# Nanobody replacements against the molybdopterin synthase catalytic subunit

The target is the bacterial molybdopterin synthase catalytic subunit.

Target sequence: MDITLTLAELKKKPGFADNVGMVLVHNGVVRGWSRKDHAPVTSVRVTPDRARMDAICRELEARPGIFCILAEAVEGECRPGDDLLFLVVAGDIRENVKAVFAELLDRIKAEAVIKQECTA

Starting nanobody, numbered sequentially along the chain: EVQLVESGGRLVRTGGSLRLSCAASGSISSIKRMGWFRQAPGKEREVVALIIFGTGRLWHADFVKGRFTISRDNAKNTVYLQMNSLKPEDTAVYYCAASVDDDYLDYWGQGTQVTVSS

All structures and binding outcomes here are computed predictions, not measurements.

## R33E, R57Y and D103N

Is binding increased, decreased or unchanged by R33E, R57Y and D103N?

Prediction: Greatly decreased relative to the reference, meaning the best design so far, here the starting nanobody. In the reference, binder R33 hydrogen-bonds to the backbone of target V113, while binder R57 and D103 form salt bridges with target E111 and K115, respectively. The new design cannot be placed reliably on the target. Lost charge pairing may contribute, but no single replacement can be blamed.

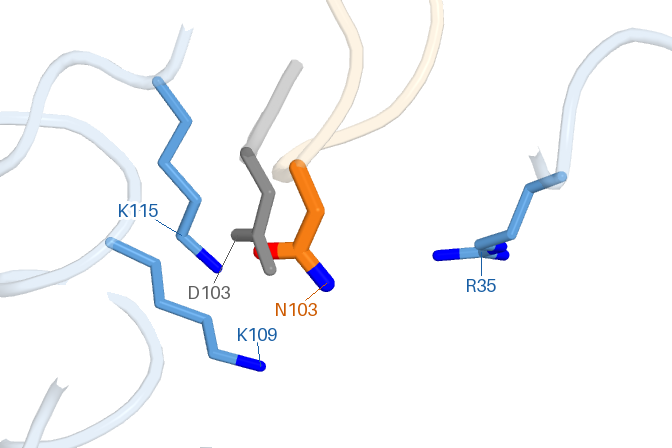
D103N overlaid on the reference pose near target R35, K109 and K115, with the old side chain gray, the new one orange and target residues blue. Only one of the repeated predictions is pictured each time, with dashes for its possible hydrogen bonds; the description keeps to bonds found in a majority of the models.

## R33W, I52H and D102E

What happens to binding if R33W, I52H and D102E are introduced?

Prediction: Binding falls sharply, and no dependable pose emerges. Tryptophan lacks the flexible, charged group that binder R33 offers the target backbone, and histidine puts a polar ring where binder I52 rests against target E111. Either could matter, as could D102E, although binder D102 has no steady target contact.

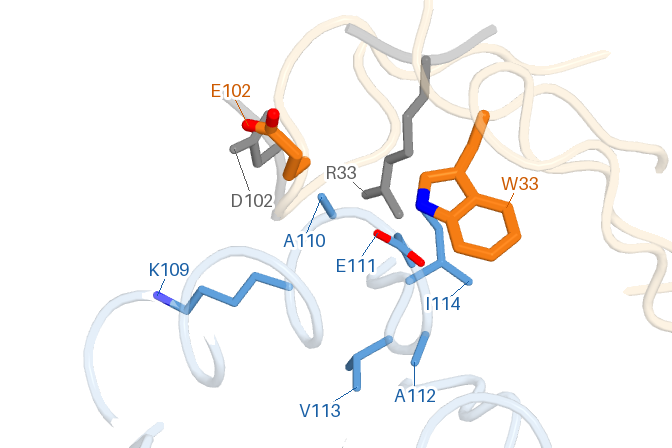
R33W and D102E beside target residues K109 through I114.

## G54S

Would leaving G54S out of a panel mean missing a better binder?

Prediction: No, it binds about the same. Neither glycine nor serine at this CDR2 position makes lasting contact with the target, which probably explains the tolerance. The reference keeps glycine.

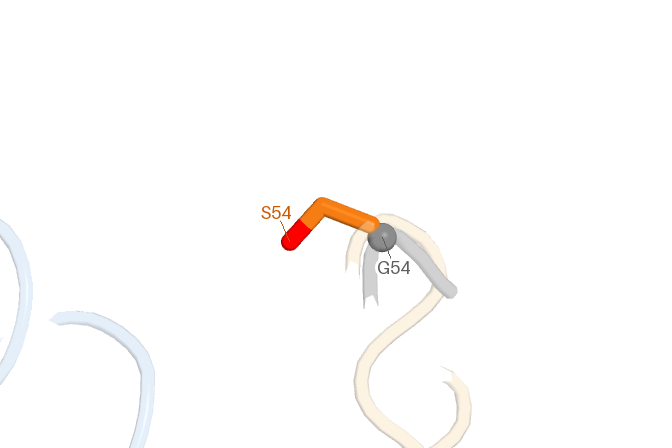
G54S, with no target residue close enough to draw.

## I52L

Would you expect I52L to help the binder engage the target?

Prediction: No, it should hinder engagement. Binder I52 lies against target E111, and with leucine the pose becomes uncertain. The two side chains share size and hydrophobicity but branch at different carbons, so shape seems to matter beside this target helix.

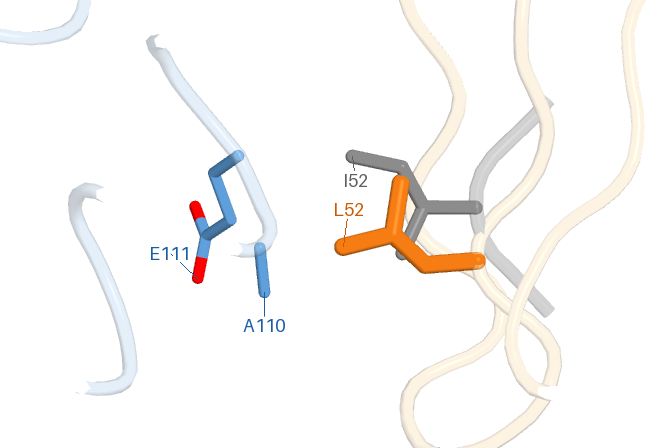
I52L beside target A110 and E111.

## I52V, R57Y and D102H

Do I52V, R57Y and D102H leave binding increased, decreased or unchanged?

Prediction: Increased, and this design becomes the reference. Binder V52, branched like isoleucine but smaller, touches target A110 as well as E111. Binder Y57 gives up arginine's salt bridge with target E111, but lies against target R52 and E111 and hydrogen-bonds to target D49. It also removes a positive charge from beside target R52, plausibly easing repulsion. Binder H102 meets target R35, where aspartate had no steady partner. The three replacements' contributions cannot be separated.

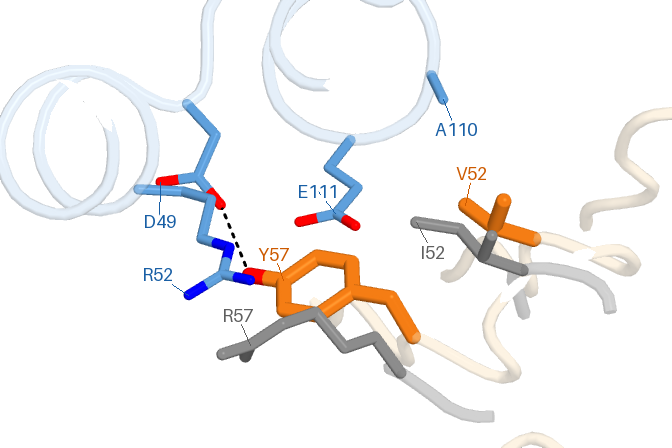
R57Y and I52V with target D49, R52, A110 and E111.

## R33E

Suppose R33E is introduced alone. What happens to binding?

Prediction: Binding decreases. In the new reference, binder R33 hydrogen-bonds to the backbone of target K109, A110 and V113. Glutamate still leans on A110 but cannot donate hydrogen bonds to backbone carbonyls, a likely reason for the decline. Other contacts shift too: binder V52 loses target E111, while binder D101 and D103 gain salt bridges with target R35, evidently without making up the loss.

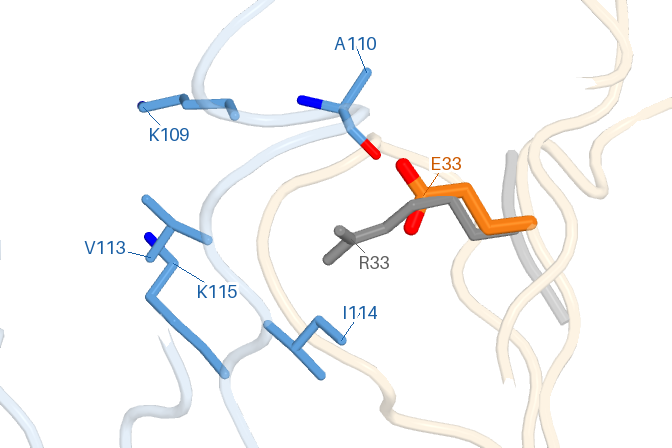
R33E near target K109, A110 and V113.

## Y57N

If Y57N were skipped, would a better binder be missed?

Prediction: No, binding declines steeply. Binder Y57 spans target D49, R52 and E111, whereas the asparagine design has no trustworthy placement. Asparagine can form hydrogen bonds, but probably lacks the reach and broad surface of the tyrosine ring.

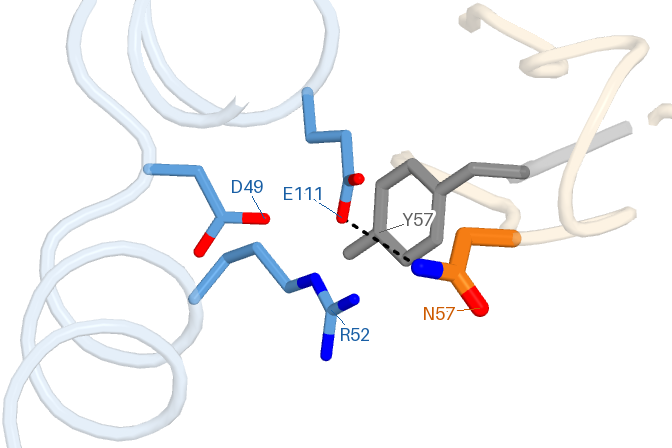
Y57N among target D49, R52 and E111.

## Y104E and L105Y

Should Y104E with L105Y help the binder engage?

Prediction: No, the pair should hinder engagement severely. In the reference, binder Y104 nestles against target V44, K115 and E117, and the backbone of binder L105 hydrogen-bonds to that of target K115. The new pose is unresolved. Glutamate removes the ring and may repel target E117, though L105Y could also contribute.

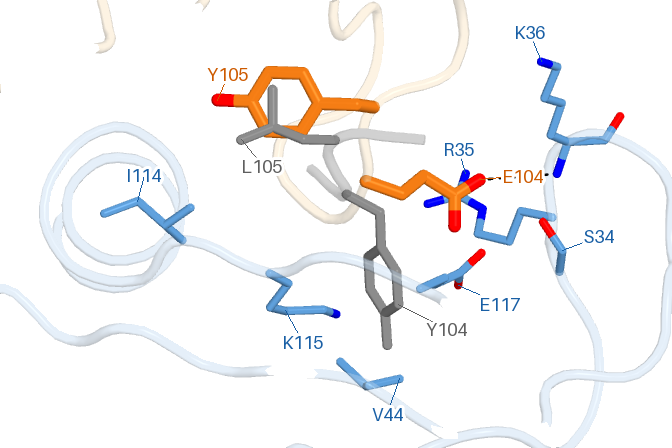
Y104E and L105Y near target V44, I114, K115 and E117.

## R33G, D101N and Y104L

How would you classify binding after R33G, D101N and Y104L: increased, decreased or unchanged?

Prediction: Greatly decreased, with no reliable arrangement of the complex. The binder loses both the arginine that grips the target backbone and the ring that covers target V44, K115 and E117. Binder D101 only grazes target R35, making its replacement a less obvious cause, but none is isolated here.

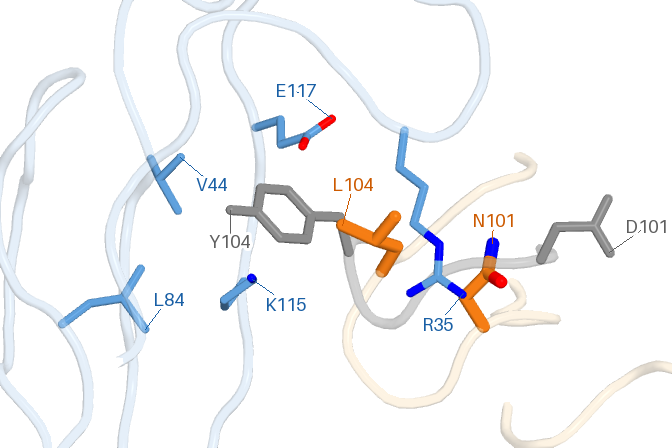
Y104L and D101N near target R35, V44, K115 and E117.

## R33G

What does R33G do to binding on its own?

Prediction: Binding drops sharply, and the pose becomes uncertain. Glycine has no side chain to reproduce binder R33's hydrogen bonds or its contact with target A110. Glutamate keeps that contact and costs less, suggesting that bulk also counts, although glycine may additionally loosen CDR1.

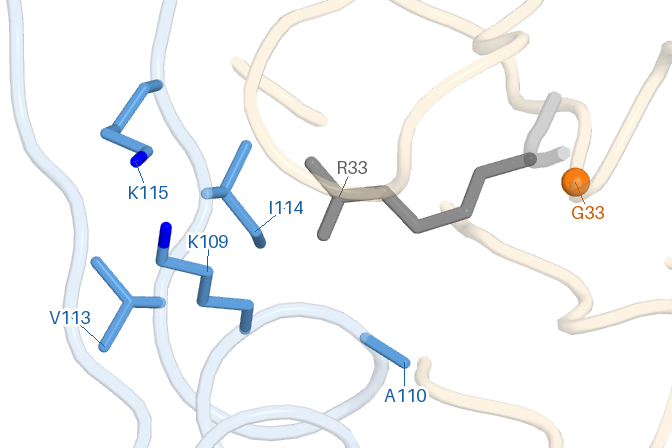
R33G near target K109, A110 and V113.

## V52W and D103E

Would omitting the design with V52W and D103E mean overlooking a better binder?

Prediction: No, it binds far more weakly, and its placement is unclear. Tryptophan may crowd the spot where binder V52 meets target A110 and E111. Glutamate preserves the charge of binder D103, but its extra length could disturb the salt bridges to target K109 and K115. Either or both may be responsible.

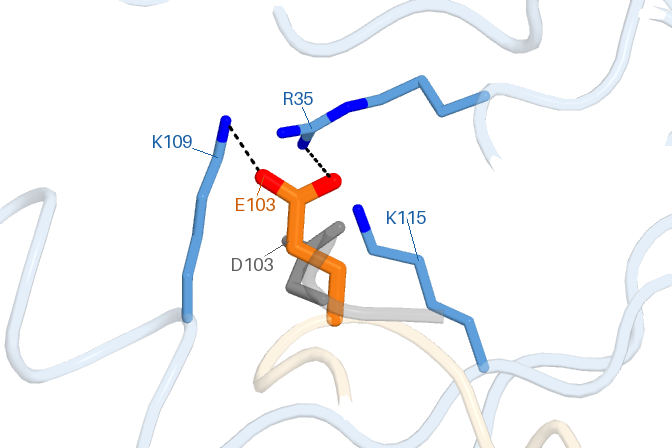
D103E beside target R35, K109 and K115.

## R33S and Y57N

Would you expect R33S and Y57N to improve engagement?

Prediction: No, they should impair it greatly. No convincing pose is found. Serine is probably too short to reach the target backbone as binder R33 does, and asparagine removes the ring lying against target R52 and E111. Y57N is already very costly alone, so serine's share is unknown.

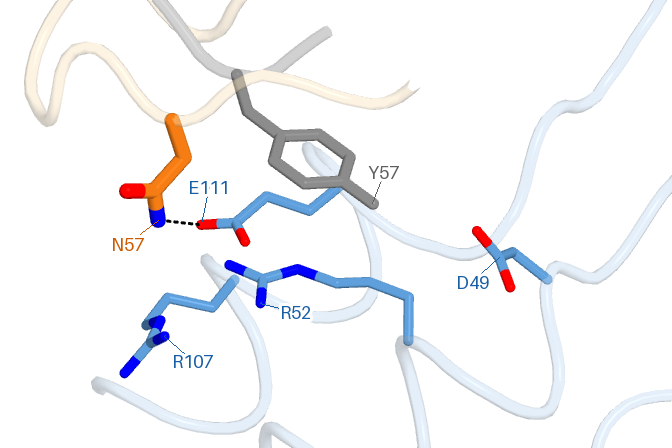
Y57N with target D49, R52, R107 and E111.

## Y104H

With Y104H, is binding increased, decreased or unchanged?

Prediction: Greatly decreased. Binder H104 touches target E117 and hydrogen-bonds to it, but loses tyrosine's contacts with target V44 and K115. The backbone hydrogen bond between binder L105 and target K115 also disappears. Broad coverage of these target strands seems to outweigh the new polar contacts, which include a salt bridge from binder D101 to target R35.

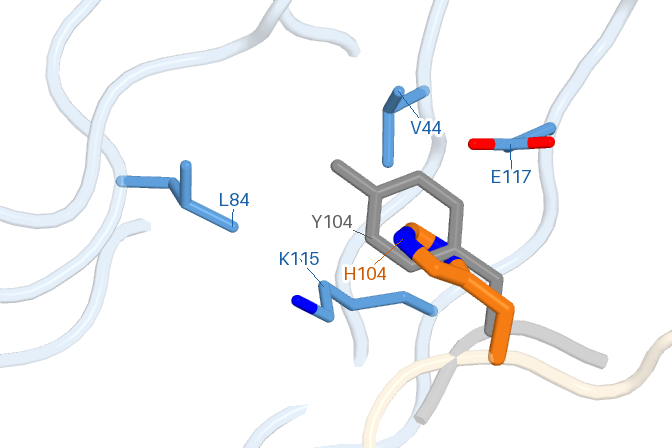
Y104H among target V44, L84, K115 and E117.

## D101S, Y104S and Y107R

How does binding respond to D101S, Y104S and Y107R?

Prediction: Binding decreases. Binder S104 retains contact with target E117 but not V44 or K115. Binder R107 touches target K36 as tyrosine does, now bringing like charges together, while binder S101, like aspartate, only brushes target R35. Lost coverage and repulsion are plausible costs, but the contacts do not explain why this design suffers less than Y104H.

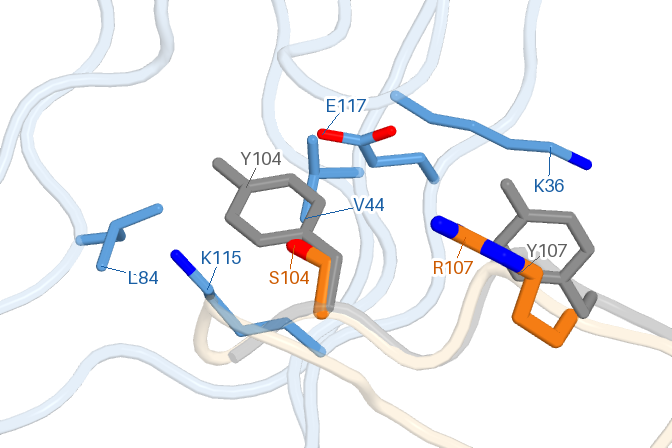
Y104S and Y107R near target K36, V44, K115 and E117.

## R33F and D103R

Would a panel without the R33F and D103R design miss a better binder?

Prediction: No, binding is much weaker, and the complex cannot be modelled with confidence. Phenylalanine cannot supply binder R33's side-chain hydrogen bonds. Arginine puts a positive charge where binder D103 pairs with target K109 and K115, potentially turning attraction into repulsion. Their separate effects remain unknown.

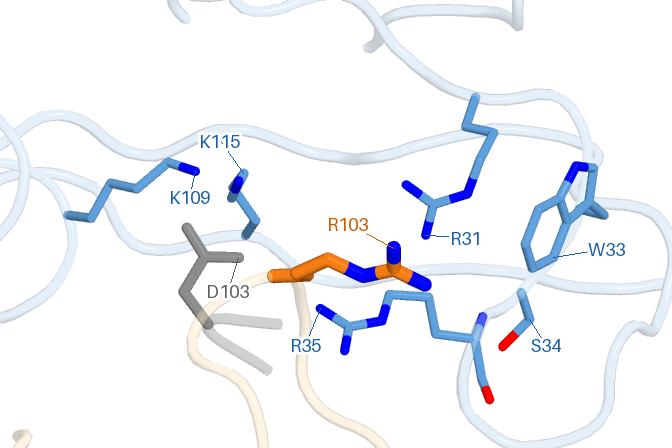
D103R overlaid on the reference pose near target R35, K109 and K115.

## M34I and T55S

Are M34I and T55S likely to help the binder engage?

Prediction: Yes, they should help, and both enter the reference. Binder S55 hydrogen-bonds to target E111, which threonine only skims, perhaps because losing the methyl group frees the hydroxyl to turn. Binder position 34 has no steady target contact before or after, but might influence loop shape, so the gain belongs to the pair.

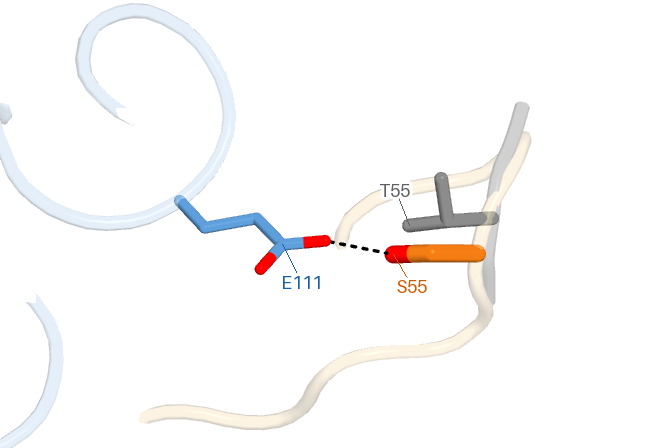
T55S beside target E111.

## L105F

Does L105F increase binding, decrease it or leave it unchanged?

Prediction: Binding increases, and F105 joins the reference. The backbone of binder L105 hydrogen-bonds to target K115, whereas F105 makes only glancing contact with target I114 and K115. Elsewhere, binder D101 gains a salt bridge with target R35 and binder H102 meets target K109. Binder W59 loses its hydrogen bond to target D49, and binder Y107 leaves target K36. The ring may reposition CDR3, but these mixed changes do not clearly explain the gain.

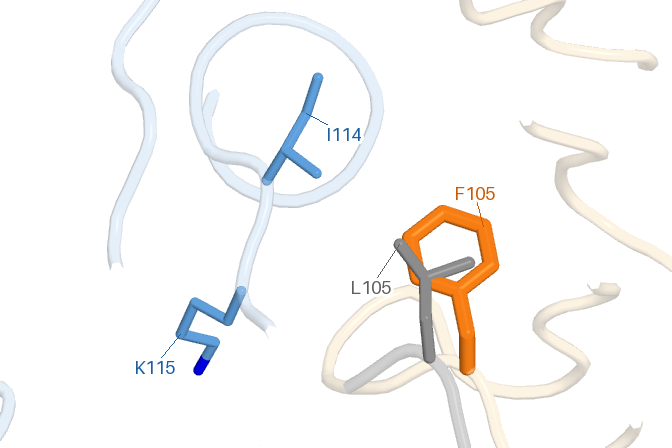
L105F beside target I114 and K115.

## Y57I and F105A

What happens to binding when Y57I and F105A are introduced?

Prediction: Binding falls steeply, leaving no credible pose. Isoleucine lacks the hydroxyl that binder Y57 offers target D49 and the flat ring it lays against target R52 and E111. Alanine at binder position 105 removes bulk that may support CDR3. Either loss could contribute.

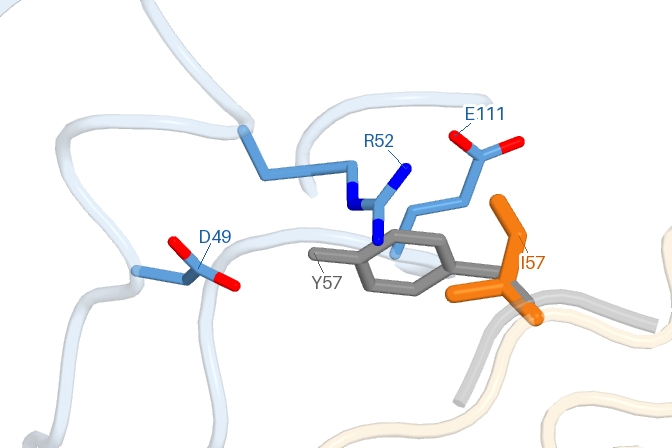
Y57I among target D49, R52 and E111.

## The best design and what the target wants

The best design carries M34I, I52V, T55S, R57Y, D102H and L105F. It is predicted to bind far better than the starting nanobody, with a confidently modelled interface.

Final sequence: EVQLVESGGRLVRTGGSLRLSCAASGSISSIKRIGWFRQAPGKEREVVALIVFGSGYLWHADFVKGRFTISRDNAKNTVYLQMNSLKPEDTAVYYCAASVDHDYFDYWGQGTQVTVSS

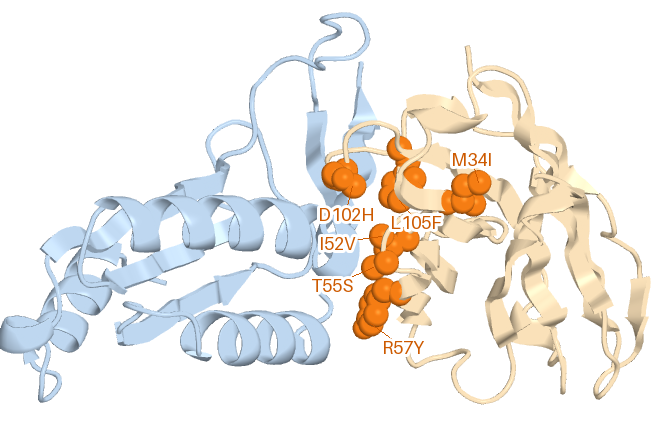
The final complex, with the target pale blue, the binder pale orange and the replaced side chains as orange spheres.

Around the target helix bearing K109, A110 and E111, the predictions favor arginine at binder position 33 to donate hydrogen bonds to the backbone, and a compact, beta-branched residue at 52. They favor tyrosine at binder position 57, reaching target D49 while lying uncharged against target R52. A small hydroxyl side chain at binder position 55 appears to suit target E111, though it is tested only alongside M34I.

In CDR3, they favor tyrosine at 104 to cover target V44, K115 and E117, and phenylalanine at 105. Binder D101 and D103 complement the positive patch of target R35, K109 and K115, while binder H102 rests against the helix. Other modelled contacts remain untested: binder F37, V47, L50 and W59 together cover target T47, I114 and Q116, binder E44 pairs with target R45, and binder D106 holds target K36.

The predictions argue against replacing binder R33, shrinking Y57 or Y104, or putting leucine at 52. Less certainly, because the evidence comes from combined replacements, they also disfavor rings at 52 and positive charges at 103 or 107, where the binder faces the target's lysines.